Client: The target is chorismate mutase: MPVRGIRGATTVACDQQQDVLASTSELLEQMQRVNSFALPEIAAVLFTATSDIHSVFPARAARNMGWGQVPLLCFQEVETEGALPLCIRILILWNTDLNQDQIKHVYLHGAEILRPDLISE

The starting nanobody, numbered sequentially along its chain, is: QVQLVESGGGLVQAGGSLRLSCAASGSITNVNVNGWYRQAPGKQRELVAAIFANGITNYADSVKGRFTISRDNAKNTVYLQMNSLKPGDTAVYYCNLLLLFDKRLYMYWGQGTQVTVSS

Predicted starting complex, target first:
Amino acid sequence: MPVRGIRGATTVACDQQQDVLASTSELLEQMQRVNSFALPEIAAVLFTATSDIHSVFPARAARNMGWGQVPLLCFQEVETEGALPLCIRILILWNTDLNQDQIKHVYLHGAEILRPDLISE
Amino acid sequence: QVQLVESGGGLVQAGGSLRLSCAASGSITNVNVNGWYRQAPGKQRELVAAIFANGITNYADSVKGRFTISRDNAKNTVYLQMNSLKPGDTAVYYCNLLLLFDKRLYMYWGQGTQVTVSS
């Protein structure tokens, strides 16, 4: 059974614990809903947050949702000039027989501009 | 408080061109992203083009090479030049502004302007 990557991203209104947790939970719920994965199938969930987010680990949202058996890891996003601020990205590693092109990625709020089907010029 | 007003929509023949404008009113100090979205009847809203503060632009594959997003910072106005229009481009076009102010991220939307492309 291969491992596939599910990409997700969202923005947070501001760096407060309640806003970070709510936006992260919303993103995780949508990623699960559109892919229909079960938690035992998940190898790991990797989170990044931009450097303007430091009030709480986004991974706590997953623990609050009952994902306590899933390996979780948080990272700081690479800082680049002009990048999207207050942004959380999620990579879910999913054990599945689906092909990578069948995986449904989720981009919410201000992070919709990060969709992989957009062409940069 | 920021308000966005779109203009430039209308009826055009296939192969024609339109230029949409989106003027922002109010005090604006830092704009992170401007975008154009569209929504056709019975479909979900989709991003068409975006321009970042650093000038990088992103386009949906369906409009690449035909549409150009640009911004005039002095006028707080973003433009969408739409060339080689197709009936499938028919939609309400919405302007979007993502603004970081006082450590809070705000998202503003215009009311939309109709673009109709006849075959």

Consultant: Every binding outcome here is a prediction, drawn from computer models of the binder and target together.

Client: What does R104F in the binder's CDR3 do?

Consultant: It is far inferior by the score. R104 rests against the target's C14, and with phenylalanine the binder has no reliable modeled pose. A rigid, uncharged ring may be a poor substitute for a long, flexible, charged side chain here.

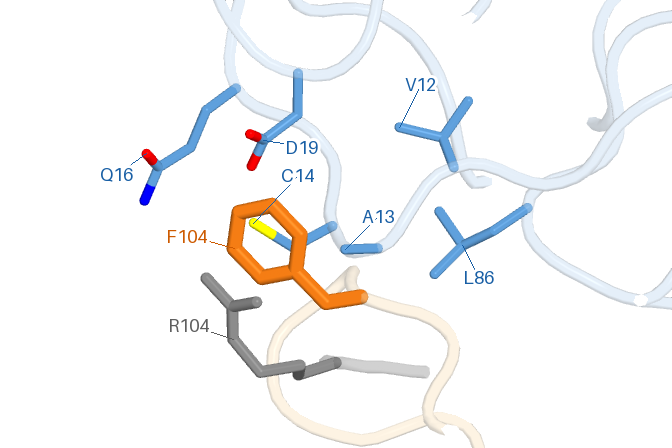
R104F overlaid on the earlier pose near target C14, with the old side chain gray, the new one orange and target residues blue. Throughout, dashed lines are the polar contacts of just the one model drawn; the discussion ignores those that don't recur across predictions.

Client: What about V33S in CDR1, with L98R and L105N in CDR3?

Consultant: By the score, this variant is far inferior, and its placement is uncertain. Originally, binder V33 touches target I113 and binder L98 touches target G110. Binder L105 lies against the target's T11, A13 and L86, with a backbone hydrogen bond to A13. Making all three hydrophobic residues polar plausibly spoils that packing, though their individual effects cannot be separated.

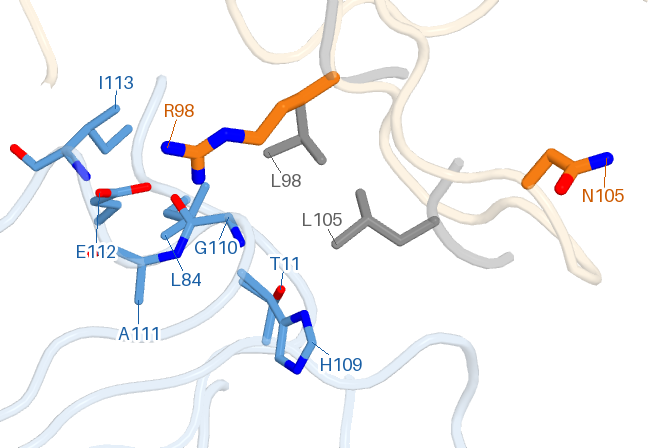
L105N and L98R overlaid on the earlier pose, near target T11, L84 and G110.

Client: How does R104W fare?

Consultant: The score ranks it far inferior to the starting design. Arginine's contact with target C14 gives way to a complex that cannot be modeled with confidence. Tryptophan offers more surface than phenylalanine, but evidently that does not replace what arginine supplies.

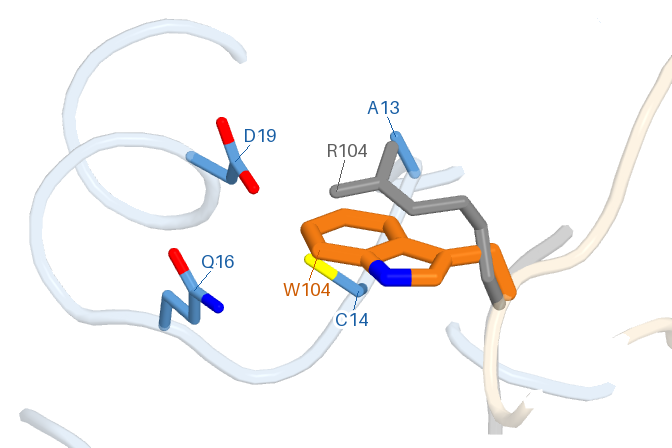
R104W overlaid on the earlier pose, near target A13, C14 and D19.

Client: And R104N?

Consultant: Far inferior by the score too, again without a dependable pose. Asparagine is small and polar, so bulk alone cannot explain these losses. Arginine's reach or charge may matter, although its one steady contact, with target C14, does not reveal which.

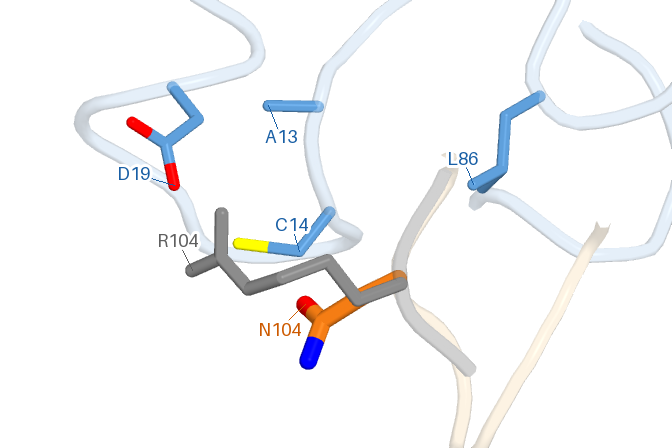
R104N beside target A13, C14, D19 and L86.

Client: What happens with L105V?

Consultant: That variant scores as far inferior, with no convincing placement on the target. Valine is still hydrophobic, but it is shorter and branches next to the backbone. I infer that the site formed by target T11, A13 and L86 needs leucine's shape as well as its hydrophobicity.

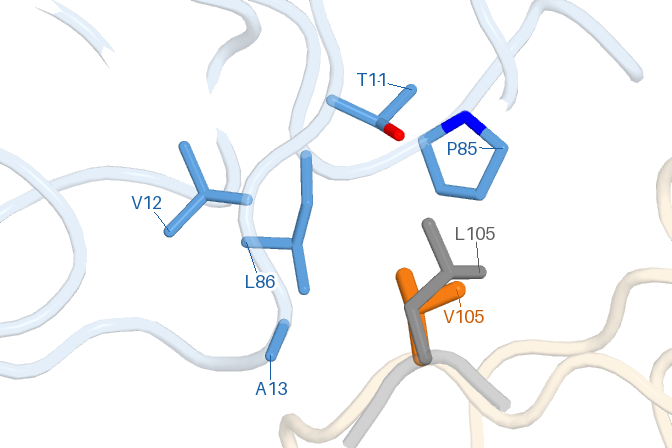
L105V beside target T11, A13 and L86.

Client: How about L98A?

Consultant: It is inferior by the score. Leucine touches target G110, whereas alanine makes no steady contact. The rest of CDR3 adjusts: binder R104 picks up target A13, binder M107 trades target H109 for G110, and binder L105 loses target L86. This suggests L98 helps position the loop.

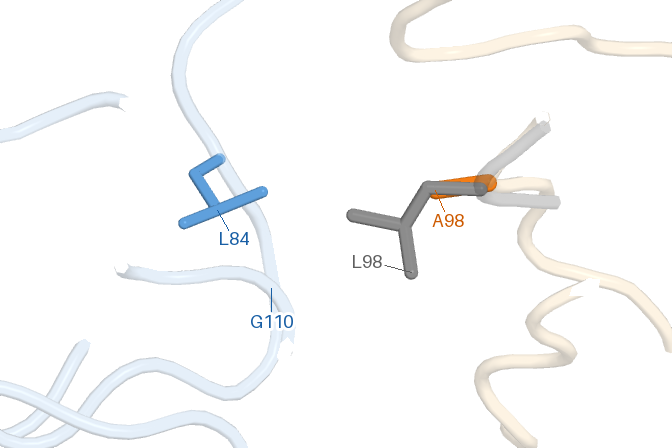
L98A near target L84 and G110.

Client: What does N58S do in CDR2?

Consultant: The score is essentially unchanged, so the starting design stays. Binder N58 hydrogen-bonds to the target's S120 and I113 backbone, and leans on its L118. Serine keeps only the S120 bond, so asparagine's other two contacts appear to add little.

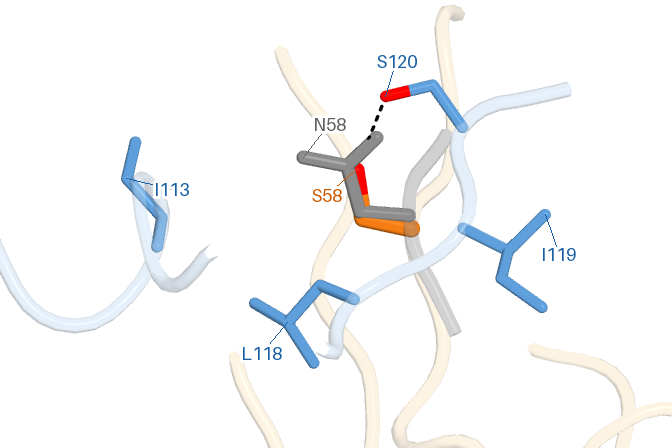
N58S among target I113, L118 and S120.

Client: And F52Y, in the same loop?

Consultant: It is neither superior nor inferior by the score, and is not kept. Both rings sit against target I113. Tyrosine's hydroxyl finds no steady partner, which probably explains the tie.

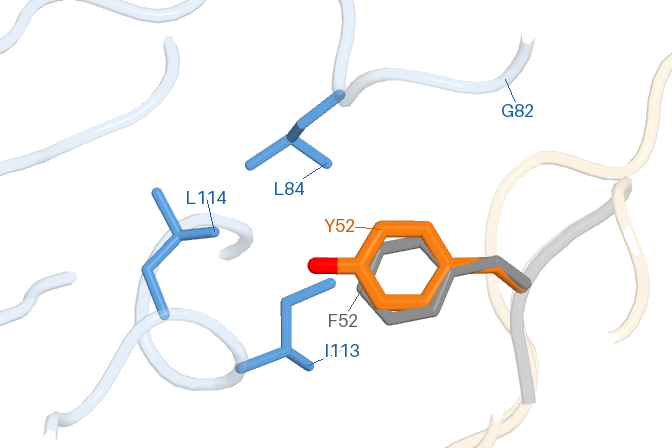
F52Y near target L84, I113 and L114.

Client: What comes of N58R?

Consultant: This variant is superior by the score and becomes the best design so far. Arginine preserves asparagine's contacts with target I113, L118 and S120, and adds hydrogen bonds to the target backbone at R115 and L118. Its long side chain ends in several hydrogen-bond donors, well suited to a loop's exposed carbonyls. That reach likely provides what neither asparagine nor serine can.

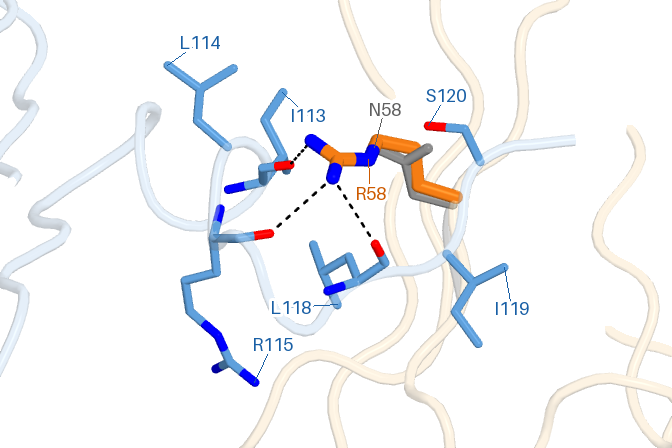
N58R beside target I113, R115, L118 and S120.

Client: With R58 in place, what does T57F do?

Consultant: It scores level with the best design so far and is set aside. Binder position 57 holds target E121 through a hydrogen bond between backbones, which either residue can make. The ring adds no steady contact.

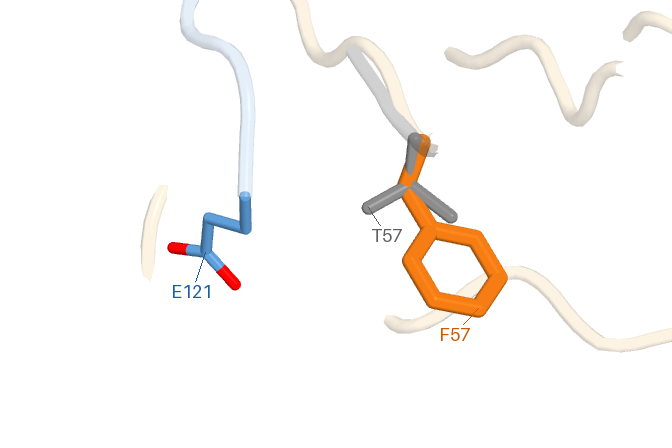
T57F next to target E121.

Client: What about F52L, R104L and L105I together?

Consultant: The combination is far inferior by the score and yields no trustworthy pose. It alters the binder residues that meet target I113, C14 and the T11 site, respectively. Given the earlier single mutations at 104 and 105, I suspect those two, but this variant isolates nothing.

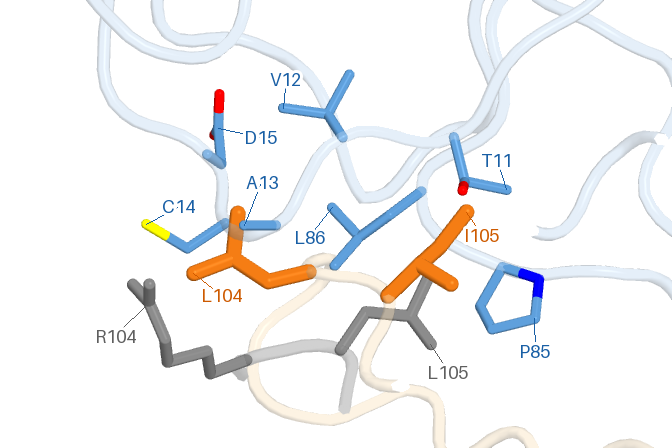
L105I and R104L overlaid on the earlier pose, near target T11, A13, C14 and L86.

Client: How does N32R in CDR1 fare?

Consultant: By the score it is a tie, so N32 stays. Arginine retains asparagine's contact with target P85 and adds a hydrogen bond to the backbone of target A83. An extra bond need not improve predicted binding, perhaps because it competes with water and restrains a flexible side chain.

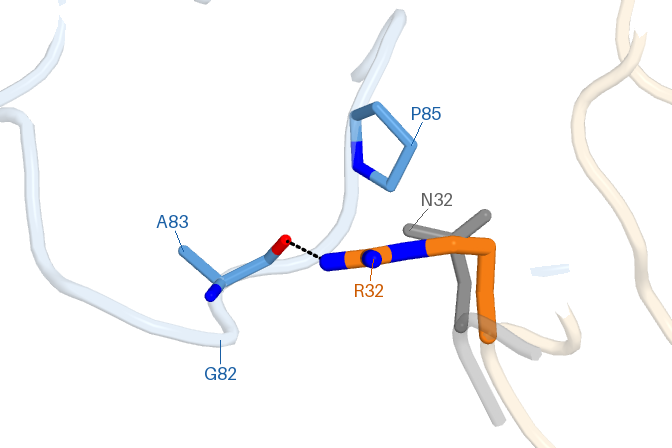
N32R near target G82, A83 and P85.

Client: And V33Y with F52Y and T57K?

Consultant: That set is inferior by the score. Binder positions 33 and 52 still touch target I113, and 57 keeps its backbone bond to target E121, so the contacts do not explain the drop. F52Y was neutral alone, which points tentatively to the other mutations or to the combination.

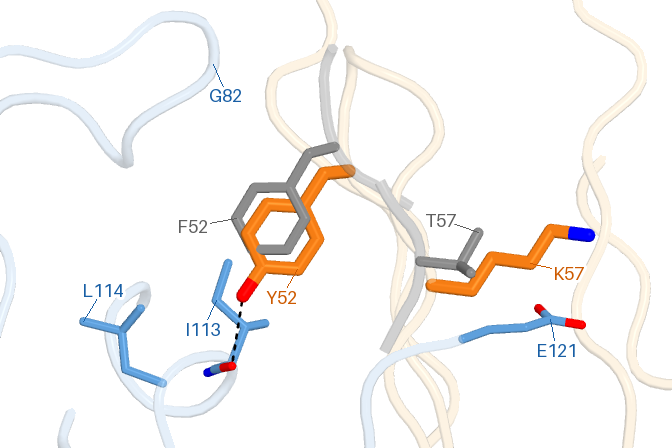
T57K and F52Y, with target I113, L114 and E121.

Client: What does V33I do?

Consultant: The score rates it superior, and it joins R58 in the best design so far. Valine touches target I113, while isoleucine also reaches target L84. Binder N32 loses its contact with target P85, but the extra carbon at 33 seems to fill this hydrophobic patch better.

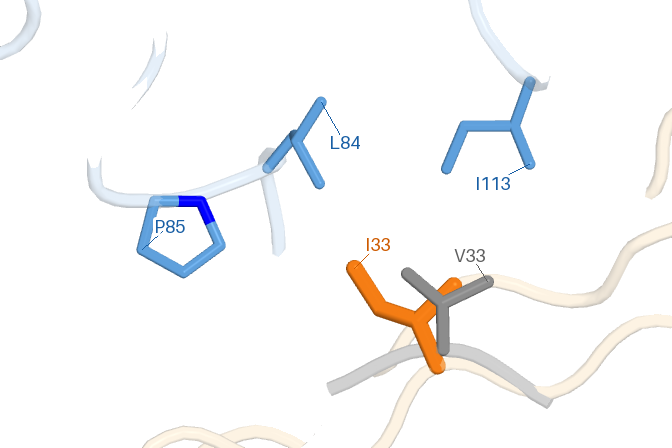
V33I among target L84, P85 and I113.

Client: What happens with N32R, R58N and D102G?

Consultant: Together they are far inferior by the score, and the binder's position becomes uncertain. Reverting 58 removes the arginine that bonds to the target backbone at I113, R115 and L118. Binder N32 and D102 have no steady target contacts beforehand, though glycine at 102 could loosen CDR3. No one mutation can be blamed.

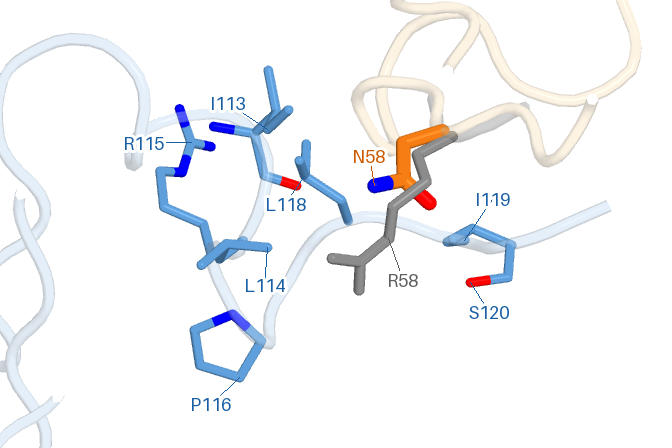
R58N overlaid on the earlier pose, near target I113, R115, L118 and S120.

Client: And N32R with F52L and T57F?

Consultant: This variant is superior by the score, so all three mutations enter the best design so far. Binder R32 bonds to the target's A83 backbone and touches P85, where N32 made no steady contact. Binder L52 keeps the contact with target I113, and binder F57 keeps the backbone bond to target E121.

Elsewhere, binder K64 gains packing and a salt bridge with target E121, and binder I33 shifts from target L84 to G110. Binder A50 loses target I113, and binder N54 loses its bond to the target's E81 backbone. N32R and T57F were each neutral in an earlier design, and F52L never appears alone, so the credit belongs to the set.

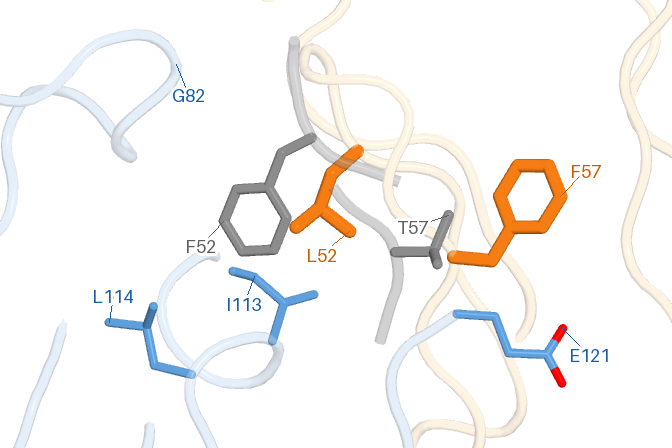
T57F and F52L, with target G82, I113 and E121.

Client: What does L98I do to that design?

Consultant: It comes out inferior by the score. Leucine grazes target L84 and G110, and isoleucine grazes only G110. In the binder's framework, Y37 gains a hydrogen bond to target E112 while L47 stops packing against it. As with alanine, a change at this lightly contacting position seems to disturb the fit nearby.

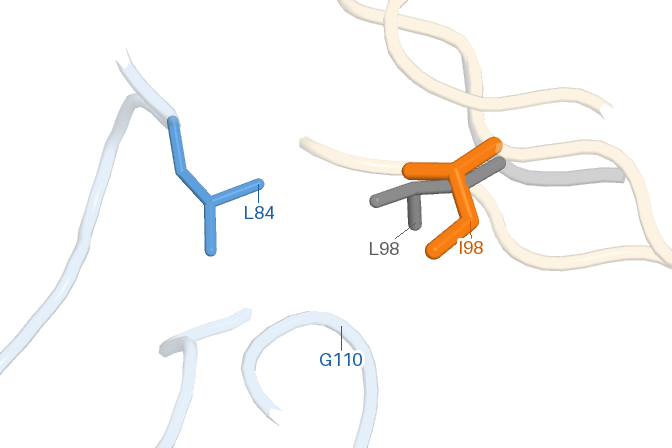
L98I near target L84 and G110.

Client: How about L105Y?

Consultant: The score places it far inferior. Leucine's packing on target T11 and L86 and its backbone bond to A13 all disappear, and tyrosine lies on target P85 instead. Binder R32 also loses its bond to target A83, and binder K64 its hold on target E121. The ring apparently cannot fit leucine's site, and the binder shifts.

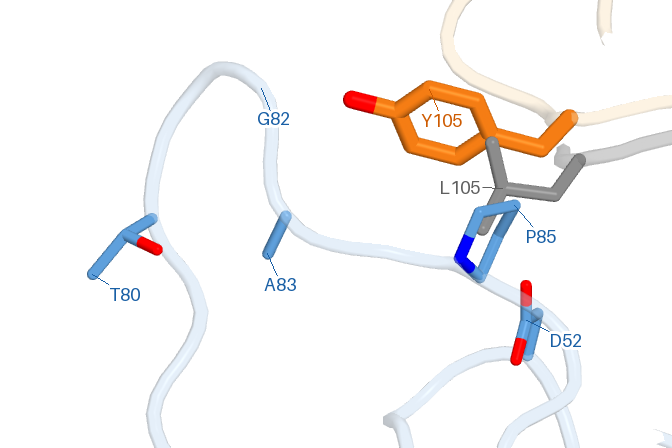
L105Y near target G82, A83 and P85, with the old binder overlaid on the new pose.

Client: What about N54L in CDR2, with L100A and R104I in CDR3?

Consultant: Far inferior by the score. Binder L54 settles against target E81 and G82, where asparagine only brushed G82. However, binder A100 loses leucine's contact with target P85, and binder I104 merely skims target A13, C14 and L86 in place of arginine's steady contact with C14. The CDR3 losses probably outweigh the new packing, though the effects are not separated.

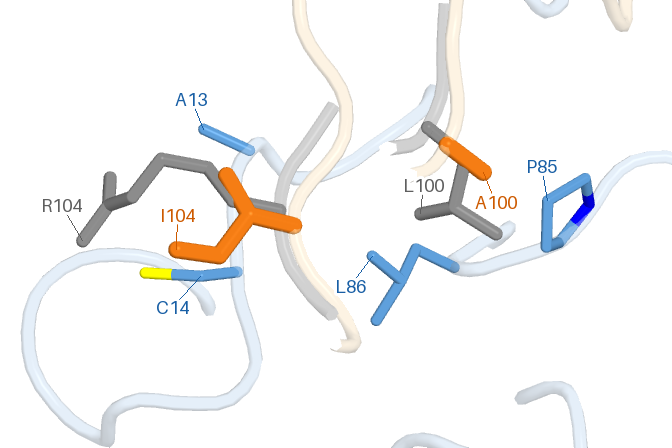
R104I and L100A near target A13, C14, P85 and L86.

Client: Which design is best overall?

Consultant: The one carrying N32R, V33I, F52L, T57F and N58R. It is far superior to the start by the score, and its interface is predicted with confidence.

Its sequence is: QVQLVESGGGLVQAGGSLRLSCAASGSITNVRINGWYRQAPGKQRELVAAILANGIFRYADSVKGRFTISRDNAKNTVYLQMNSLKPGDTAVYYCNLLLLFDKRLYMYWGQGTQVTVSS

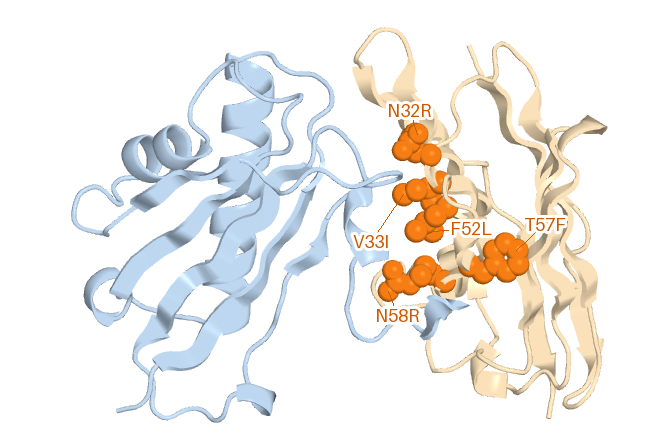
The final complex, with the target pale blue, the binder pale orange and side chains that differ from the start as orange spheres.

Client: So what does this target want from a binder?

Consultant: The predictions favor hydrophobic side chains around the target's I113, supplied by the binder's I33, L47 and L52, with isoleucine preferred to valine at 33. They also favor arginine at binder 58, whose long side chain bonds to the target's I113 backbone and S120 and lies along L118. Binder positions 57 and 59 hold target E121 and I119 through backbone bonds, so the side chain at 57 has some freedom, while binder K64 pairs with E121's negative charge. Binder R32 and L100 cover target P85, though R32 helps only as part of a set, if at all.

In CDR3, the predictions favor keeping R104 against target C14, L105 against target T11 and L86 with its backbone bond to A13, and L98 near target G110. They argue against aromatic or short polar replacements at 104, valine or tyrosine at 105, and alanine or isoleucine at 98. At those leucines, even another hydrophobic side chain lowers predicted binding.